Researcher: A glutamine on one strand of the target reaches the backbone of an antibody light-chain loop. The target is a conserved prokaryotic protein from Sulfolobus acidocaldarius, and the binder is an Fv.

Target: MAQLEAKEIEILRLLSTLYKQLHKEATRELGNELLPLDVGILNAISKGVNSPVKLAHTFGVSKSAITYAVDRLERRGYVLRVRSERDRRAITLQITDQGKQLLKRIEELYVTLVRRKLSVLSEEELNTLLSISTKLVERNKLTPVED

Starting binder: VH: QVQLVQSGAEVKKPGASVKVSCKASGYTFTDDYLSWVRQAPGQGLEWMGVINYNGATIYAQKLQGRVTMTTDTSTSTAYMELRSLRSDDTAVYYCARWEGDDLDVWGQGTTVTVSS VL: DIQMTQSPSSLSASVGDRVTITCRASEDISDFLSWYQQKPGKAPKLLIYAGSSLATGVPSRFSGSGSGTDFTLTISSLQPEDFATYYCQQAYNGYTFGQGTKLEIK

In silico complex, binder last:
């Protein structure tokens, strides 16, 4: 029992380590401009999730955490707020052209980093990893959490 | 007291570019966004884009790739450049101050005529 | 893109009449809607913002109502100076104008 569980636990730990390495490298390449949550929020805004209330719900975080993230995005020119604080009514968020360009740059960065990380594998190893990963994703498919 | 004063009328040939200026006075230029709106003869208003105090923009999809909006904070002046002009770009071009969710102050308009 | 549809495209009314112009959005825009008045040869002028708030210096005979997809501009007692074209604009996602409503005074 302990030896069998150790193998599965080791695989999980290694996958988690790999993901964290990729994320750390991506954050460093962005020059620490934005937090990971900020990038996720920007991407969600680009896809039509455009109010602080909807964003808080989508990411499972407080409205104040969304406010901080939106403030950072706006100061850097990646989103615009529609509505002044004078009215104190609902606010909607719109992604700027600069924000869209940032998301495109981030996508290209992740492709580059993933390629670099996987370059230590032979072609056969890469094909095997793809096959195993596909099997895992297809046979353990989870229903998306809906709110 | 708040004013937006635009540059004068322009006559251009197809394929050329036009750059319209919009000088602001009576408020702190860096506090608000500026939009550009055009109106072809006998037609309704068409929103062209907005620029914020950091120079970030949202352009109307139809104009993406042909329009550039900039600001010069030292002169409190916004600029709109439209390239590769066509005859259907003939219009009156307005700048307007975007405060919150509305366009509360408008320039006098700049007529741009594109004809061969 | 959010489409804004105004009704009617034009209308004629007499001084003193109550006039109603409608604007429908293709999707829910909450109250991110403004109304503008434009007289021939002039720049547009803001009348109503946030669906129902009267802009500074606009006569109280103008009012706005609605939320979501259906919005109304009302002139309670039409005056001769109200001859103009009226536009709605959404700012919820993008910044689309309606096609306009021309008001003619009989």
């Amino acid at each position: 029992m302990a030896q069998l569980e150790a193998k599965e636990i080791e695989i999980l730990r290694l996958l988690s380590t790999l993901y964290k390495q990729l994320h750390k490298e991506a954050t460093r390449e962005l020059g620490n401009e934005l937090l990971p949550l900020d990038v996720g929020i920007l991407n969600a805004i680009s896809k039509g999730v455009n109010s602080p209330v909807k964003l808080a719900h989508t990411f499972g975080v407080s409205k104040s955490a969304i406010t901080y993230a939106v403030d950072r995005l706006e100061r850097r020119g990646y989103v615009l707020r529609v509505r002044s604080e004078r009215d104190r009514r609902a606010i909607t968020l719109q992604i700027t052209d600069q924000g869209k360009q940032l998301l495109k740059r981030i996508e290209e960065l992740y492709v580059t980093l993933v390629r670099r990380k996987l370059s230590v594998l032979s072609e056969e190893e890469l094909n095997t990893l793809l096959s195993i990963s596909t099997k895992l994703v297809e046979r353990n498919k989870l229903t998306p959490v809906e709110d | 007291q708040v004013q937006l004063v635009q540059s004068g009328a322009e006559v251009k040939k197809p394929g050329a570019s036009v750059k319209v200026s919009c000088k602001a006075s009576g408020y702190t230029f860096t506090d608000d966004y500026l939009s550009w709106v055009r109106q072809a003869p006998g037609q309704g208003l068409e929103w062209m884009g907005v620029i914020n105090y950091n120079g970030a923009t949202i352009y109307a999809q139809k104009l993406q790739g042909r329009v550039t909006m900039t600001t010069d904070t030292s002169t409190s002046t916004a600029y709109m450049e439209l390239r590769s002009l066509r005859s259907d770009d003939t219009a009156v071009y307005y700048c307007a101050r975007w405060e919150g969710d509305d366009l509360d102050v408008w320039g006098q308009g700049t007529t741009v005529t594109v004809s061969s | 893109d959010i489409q804004m549809t105004q009704s009617p495209s034009s209308l004629s009314a007499s001084v003193g009449d109550r006039v109603t112009i409608t604007c429908r959005a293709s999707e829910d825009i909450s109250d991110f809607l403004s109304w503008y008045q434009q007289k021939p040869g002039k720049a547009p002028k803001l009348l109503i913002y946030a669906g129902s708030s009267l802009a500074t210096g606009v006569p109280s005979r103008f009012s706005g109502s609605g939320s979501g997809t259906d919005f109304t501009l009302t002139i309670s007692s039409l005056q001769p100076e109200d001859f103009a074209t009226y536009y709605c604009q959404q700012a919820y996602n993008g910044y689309t104008f309606g096609q306009g409503t021309k008001l003619e005074i009989k």

Modeller: All structures and binding outcomes here are computed, not measured. H: and L: mark the binder's heavy and light chains, each numbered sequentially, and unprefixed residues belong to the target. That glutamine is Gln94.

Researcher: Does H:Trp98Leu leave affinity intact?

Modeller: Yes, predicted affinity is about the same, so the starting design remains the current lead. The CDR-H3 tryptophan rests on Val82, whereas leucine makes no lasting contact. H:Tyr33 also loses its hydrogen bond to Glu74, but new packing elsewhere, against Asp97 and Ser84, may compensate.

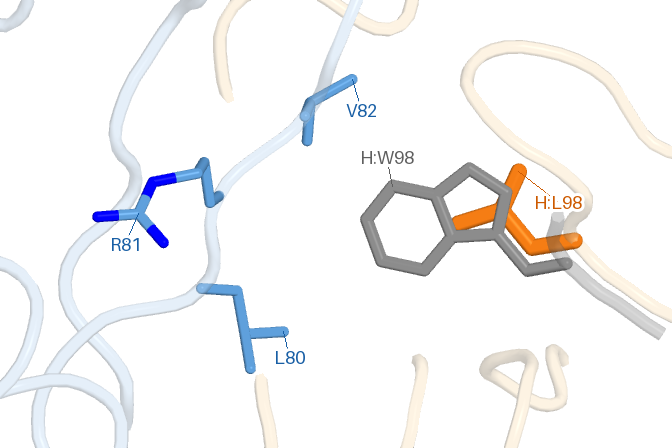
H:Trp98Leu near Leu80, Arg81 and Val82, with the old side chain gray, the new one orange and target residues blue. These views use one predicted model apiece and draw its polar contacts as dashes; the discussion ignores those that don't recur across predictions.

Researcher: How does H:Thr57Pro fare against the current lead?

Modeller: It fares far worse in the prediction. This CDR-H2 threonine hydrogen-bonds to Asp97 and Gln98 through both backbone and side chain. The variant has no reliable placement, plausibly because proline lacks a backbone NH and constrains the loop.

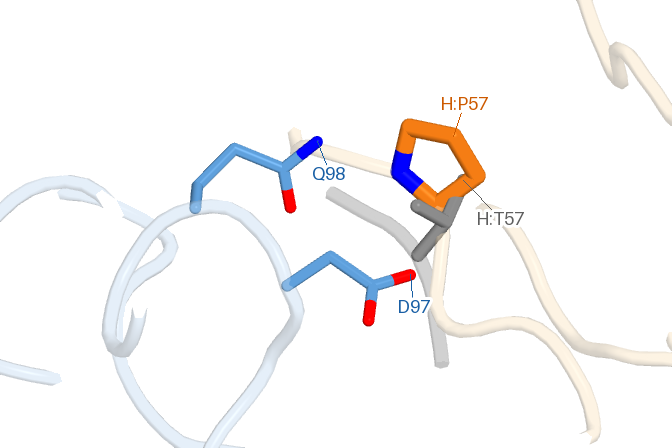
H:Thr57Pro overlaid on the earlier pose, beside Asp97 and Gln98.

Researcher: What's the verdict on H:Tyr53Asn + L:Phe32Trp + L:Tyr92Trp?

Modeller: Unfavourable, with weaker predicted binding. H:Tyr53 only grazes Glu74, but L:Phe32 covers the patch around Val82 and Ile91, and L:Tyr92 hydrogen-bonds to Asn50. Tryptophans may crowd these sites, though the new pose is uncertain and no change is isolated.

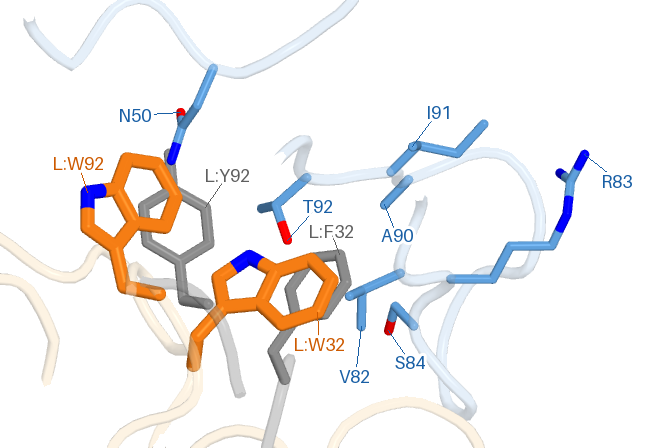
L:Phe32Trp + L:Tyr92Trp near Asn50, Val82, Ile91 and Thr92.

Researcher: Tell me whether H:Tyr59Phe + H:Asp101Thr affects binding.

Modeller: It doesn't appear to in the model, and neither change is kept. H:Phe59 retains the backbone bond to Asp97, which needs no hydroxyl, and adds packing there. H:Thr101 leans on Val82, which the aspartate only brushes, without evident benefit.

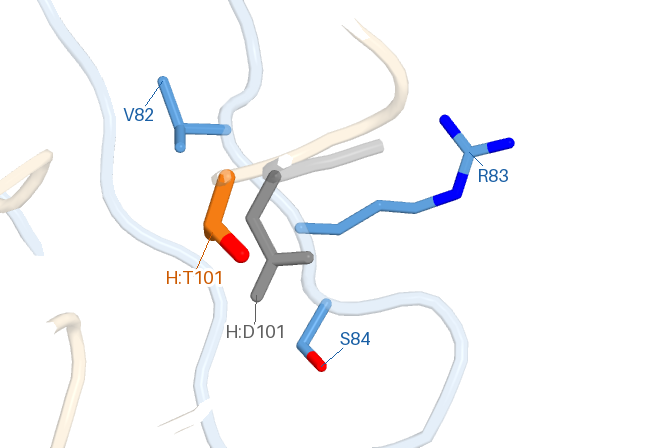
H:Asp101Thr beside Val82, Arg83 and Ser84.

Researcher: Rate H:Asn54Trp: helps, hurts, or neutral?

Modeller: It hurts predicted binding badly. The CDR-H2 asparagine hydrogen-bonds to the backbone of Arg75. With tryptophan no convincing pose emerges, suggesting that a bulky ring cannot replace a small amide against this helix.

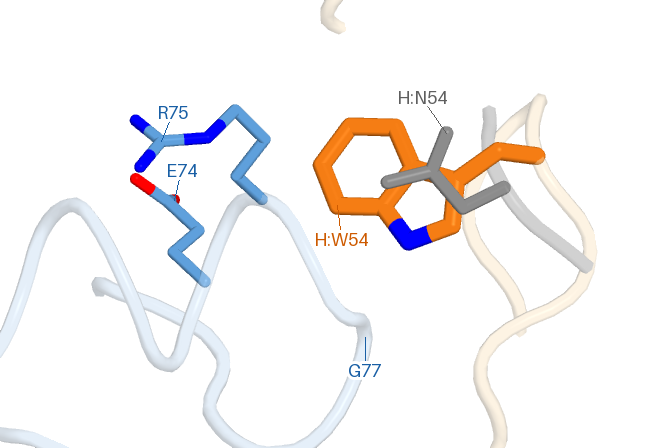
H:Asn54Trp near Glu74, Arg75 and Gly77.

Researcher: Does H:Thr57Tyr + L:Asp31Phe + L:Gly94Ser preserve affinity?

Modeller: No, predicted affinity drops sharply, and the new contacts are unclear. Threonine's side-chain bonds to Asp97 and Gln98 are removed, and serine might distort the CDR-L3 backbone that meets Gln94. L:Asp31 has no stable contact to lose, but the blame cannot be divided.

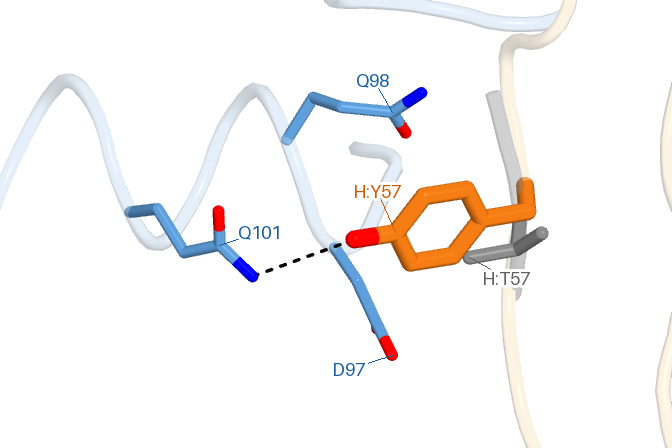
H:Thr57Tyr beside Asp97, Gln98 and Gln101.

Researcher: Briefly, how does H:Ile58Tyr + L:Asp31Glu + L:Tyr95Thr compare with the current lead?

Modeller: It is predicted to fare far worse, with no dependable pose. H:Ile58 nestles against Leu80, Ile95 and Thr96, and L:Tyr95 lies on Gln94, while L:Asp31 is unengaged. Crowding the first site or underfilling the second could explain the loss.

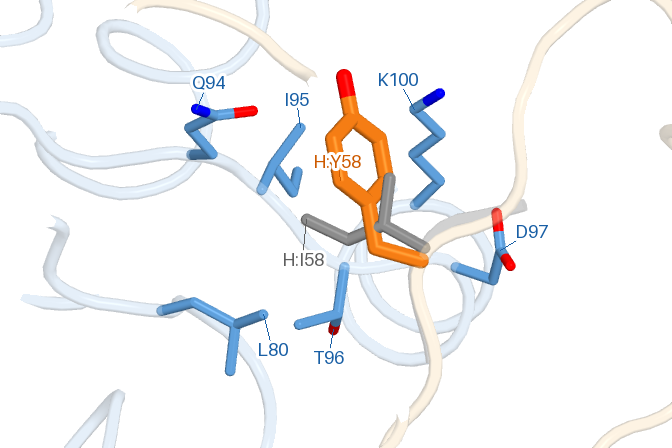
H:Ile58Tyr overlaid on the earlier pose, near Leu80, Ile95 and Thr96.

Researcher: What's the verdict on H:Ile58Met + L:Ala50Asp?

Modeller: Unfavourable, with much weaker computed binding and an unresolved pose. Flexible methionine may fit the Leu80 patch less well than branched isoleucine. Alternatively, aspartate may be repelled by Asp87, which L:Ala50 just reaches.

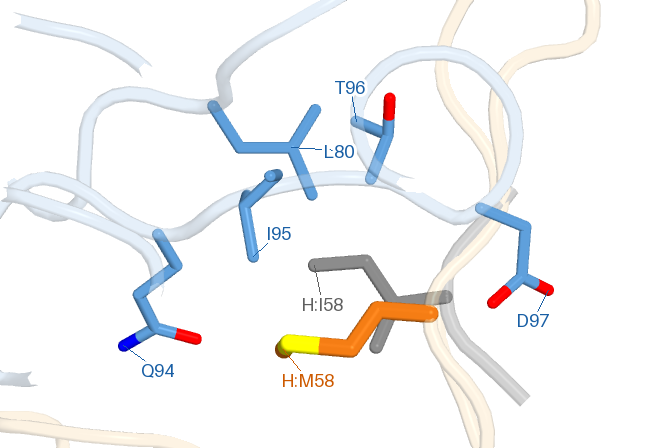
H:Ile58Met near Leu80, Ile95 and Thr96.

Researcher: Tell me whether H:Thr57His affects binding.

Modeller: It seems to: predicted binding improves greatly, making this the current lead. Histidine keeps the backbone bonds and a side-chain bond to Gln98. It gives up threonine's side-chain bond to Asp97 but lies against both residues, so a ring that also hydrogen-bonds apparently suits this helix end. Elsewhere, the backbones of H:Gly55 and L:Ala50 gain bonds to Gln98 and Arg86, respectively.

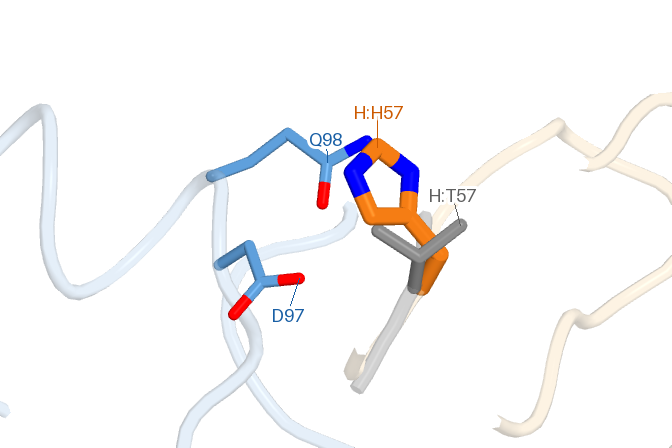
H:Thr57His beside Asp97 and Gln98.

Researcher: Does H:Ala56Leu + L:Tyr49Phe help, hurt, or do neither?

Modeller: It hurts severely in the prediction, leaving no trustworthy pose. H:Ala56 sits against Gly77, where leucine probably lacks room. The framework residue L:Tyr49 contacts Glu85, so losing its hydroxyl could also matter.

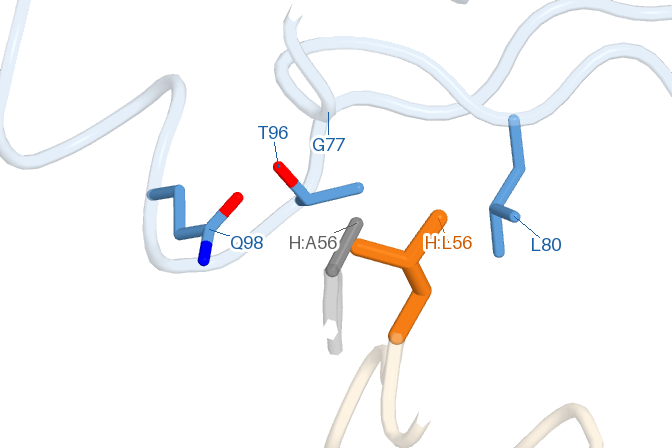
H:Ala56Leu near Gly77, Leu80 and Thr96.

Researcher: Does H:Tyr33Ile leave affinity intact?

Modeller: No, modelled affinity drops. The CDR-H1 tyrosine covers Leu80 and hydrogen-bonds to Glu74 and the Arg81 backbone. Isoleucine, shorter and without a hydroxyl, hardly reaches Leu80 or Arg81. The backbone bond between H:Asp101 and Arg83 also disappears.

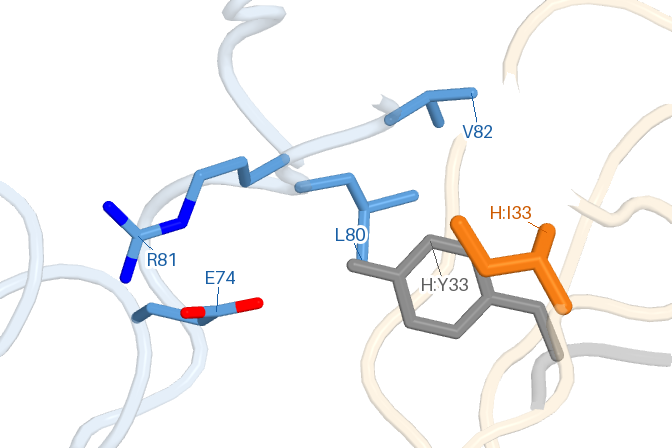
H:Tyr33Ile near Glu74, Leu80 and Arg81.

Researcher: How does H:Asp32Ser + L:Tyr49His + L:Tyr95Trp fare?

Modeller: It fares better in the model and becomes the current lead. Neither H:Asp32 nor its replacement holds the target, L:His49 still meets Glu85, and L:Trp95 still touches Val82 and Gln94. The larger ring may cover them better, but these contacts don't explain the gain.

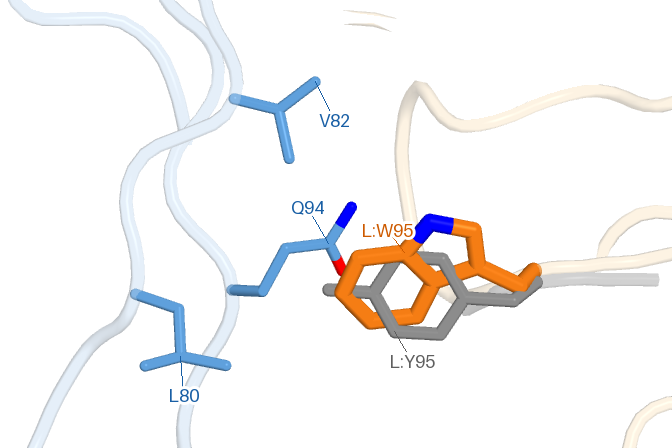
L:Tyr95Trp near Leu80, Val82 and Gln94.

Researcher: Your verdict on H:Tyr33Met + H:Ala56Leu?

Modeller: Unfavourable: predicted binding is far weaker, with no settled placement. Methionine cannot reproduce tyrosine's bond to Arg81, and leucine again may crowd Gly77. Either or both could be responsible.

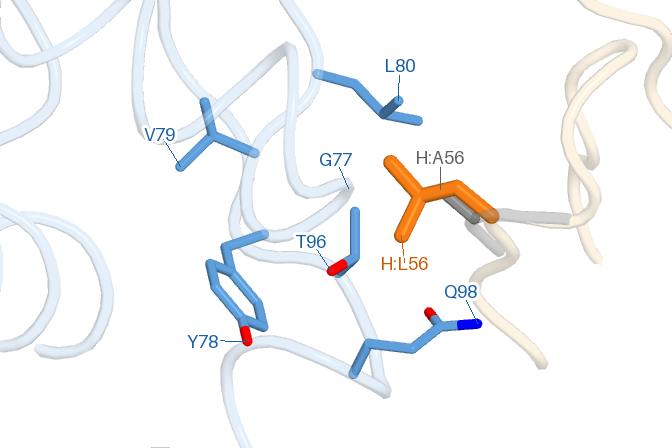
H:Ala56Leu overlaid on the earlier pose, near Gly77, Leu80 and Thr96.

Researcher: Tell me whether H:Asn52Trp + H:Trp98Ile alters binding.

Modeller: It seems to: computed binding improves, and both changes enter the current lead. H:Asn52 only skims Leu80, whereas tryptophan lies against Glu74. H:Ile98 gives up a marginal touch on Val82, while the nearby H:Gly100 backbone gains a bond to Glu85. The added packing is a plausible cause, though neither change is tested alone.

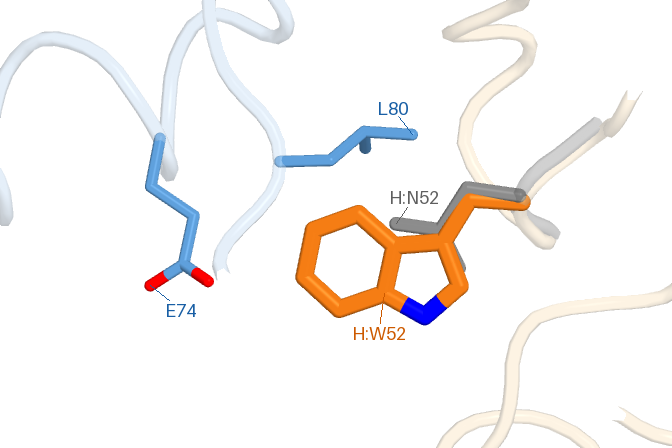
H:Asn52Trp beside Glu74 and Leu80.

Researcher: Rate H:Tyr33Leu: helps, hurts, or neutral?

Modeller: It hurts predicted binding greatly. Tyrosine rests on Leu80 and Arg81 and bonds to the latter's backbone, while the leucine variant cannot be placed reliably. Together with the isoleucine result, this suggests that hydrophobicity alone is insufficient here.

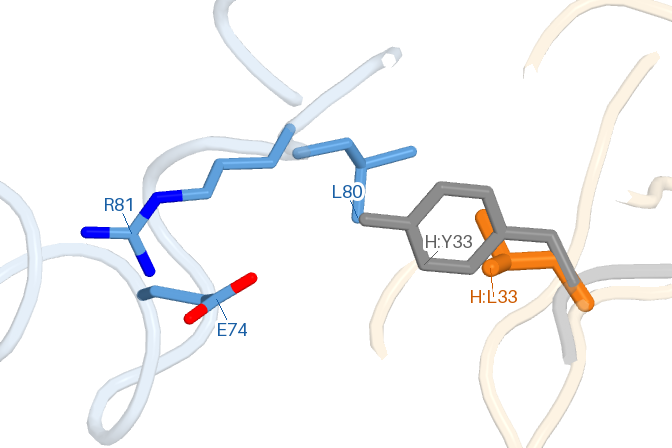
H:Tyr33Leu overlaid on the earlier pose, near Glu74, Leu80 and Arg81.

Researcher: Does affinity hold with H:Tyr33Thr + L:Ser52Ala + L:Trp95Tyr?

Modeller: No, it is expected to fall steeply, and the pose is uncertain. The changes remove the groups that bond to Arg81 and Arg86, respectively, and shrink the ring over Val82 and Gln94. Each could contribute.

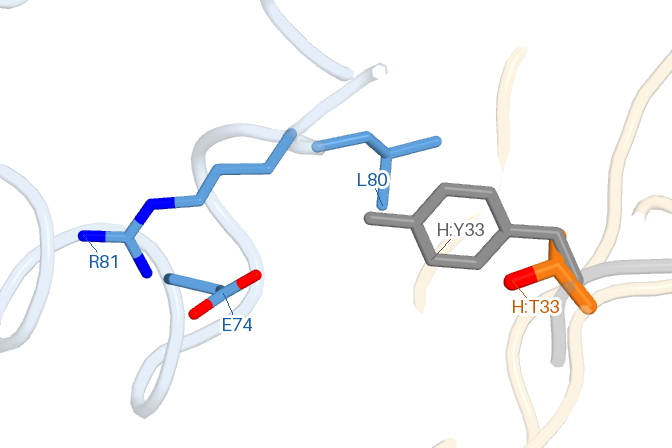
H:Tyr33Thr overlaid on the earlier pose, near Glu74, Leu80 and Arg81.

Researcher: How does H:Ala56Ser + H:His57Thr fare against the current lead?

Modeller: Far worse by prediction, without a credible pose. Restoring threonine undoes an earlier large gain, presumably by removing the ring from Asp97 and Gln98. A polar serine against Gly77 may add to the cost.

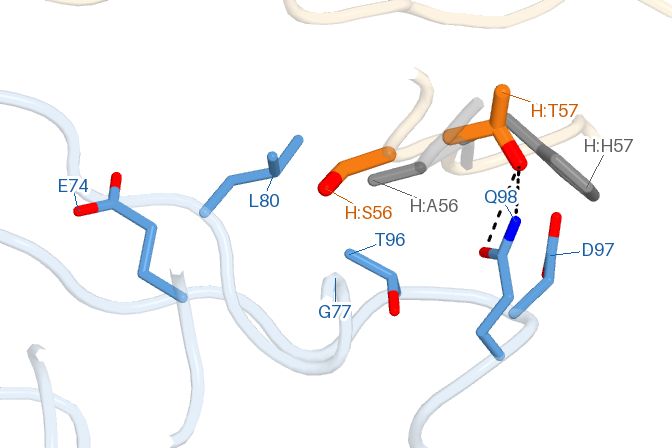
H:Ala56Ser + H:His57Thr near Gly77, Asp97 and Gln98.

Researcher: Which design is best overall?

Modeller: The one carrying H:Asp32Ser + H:Asn52Trp + H:Thr57His + H:Trp98Ile + L:Tyr49His + L:Tyr95Trp. It is predicted to bind far better than the start, with a confidently modelled interface.

Its sequence: VH: QVQLVQSGAEVKKPGASVKVSCKASGYTFTDSYLSWVRQAPGQGLEWMGVIWYNGAHIYAQKLQGRVTMTTDTSTSTAYMELRSLRSDDTAVYYCARIEGDDLDVWGQGTTVTVSS VL: DIQMTQSPSSLSASVGDRVTITCRASEDISDFLSWYQQKPGKAPKLLIHAGSSLATGVPSRFSGSGSGTDFTLTISSLQPEDFATYYCQQAYNGWTFGQGTKLEIK

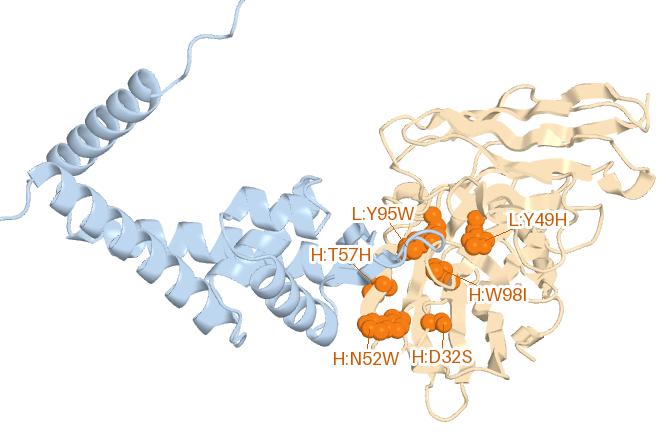
The whole final complex, with the target pale blue, the binder pale orange and side chains that differ from the start as orange spheres.

Researcher: What does this target want from a binder?

Modeller: The predictions favour a CDR-H2 whose backbone bonds to Asp97 and Gln98, with H:His57 adding a polar ring, the clearest single gain. They also favour H:Tyr33, which combines packing on Leu80 with a bond to the Arg81 backbone, and a small polar residue like H:Asn54.

Combined changes give less direct support to small H:Ala56 against Gly77, branched H:Ile58 against Leu80, and H:Trp52 against Glu74. On the light chain, L:Phe32, L:Tyr92 and L:Trp95 lay aromatic rings on the strands, the CDR-L3 backbone holds Gln94, and L:Asp31 ends up in a salt bridge with Arg86.

H:Trp98, H:Tyr59 and H:Asp101 tolerate the replacements tried. The predictions argue against proline at H:57, tryptophan at H:54, aliphatic residues at H:33 and, more tentatively, extra bulk at H:56.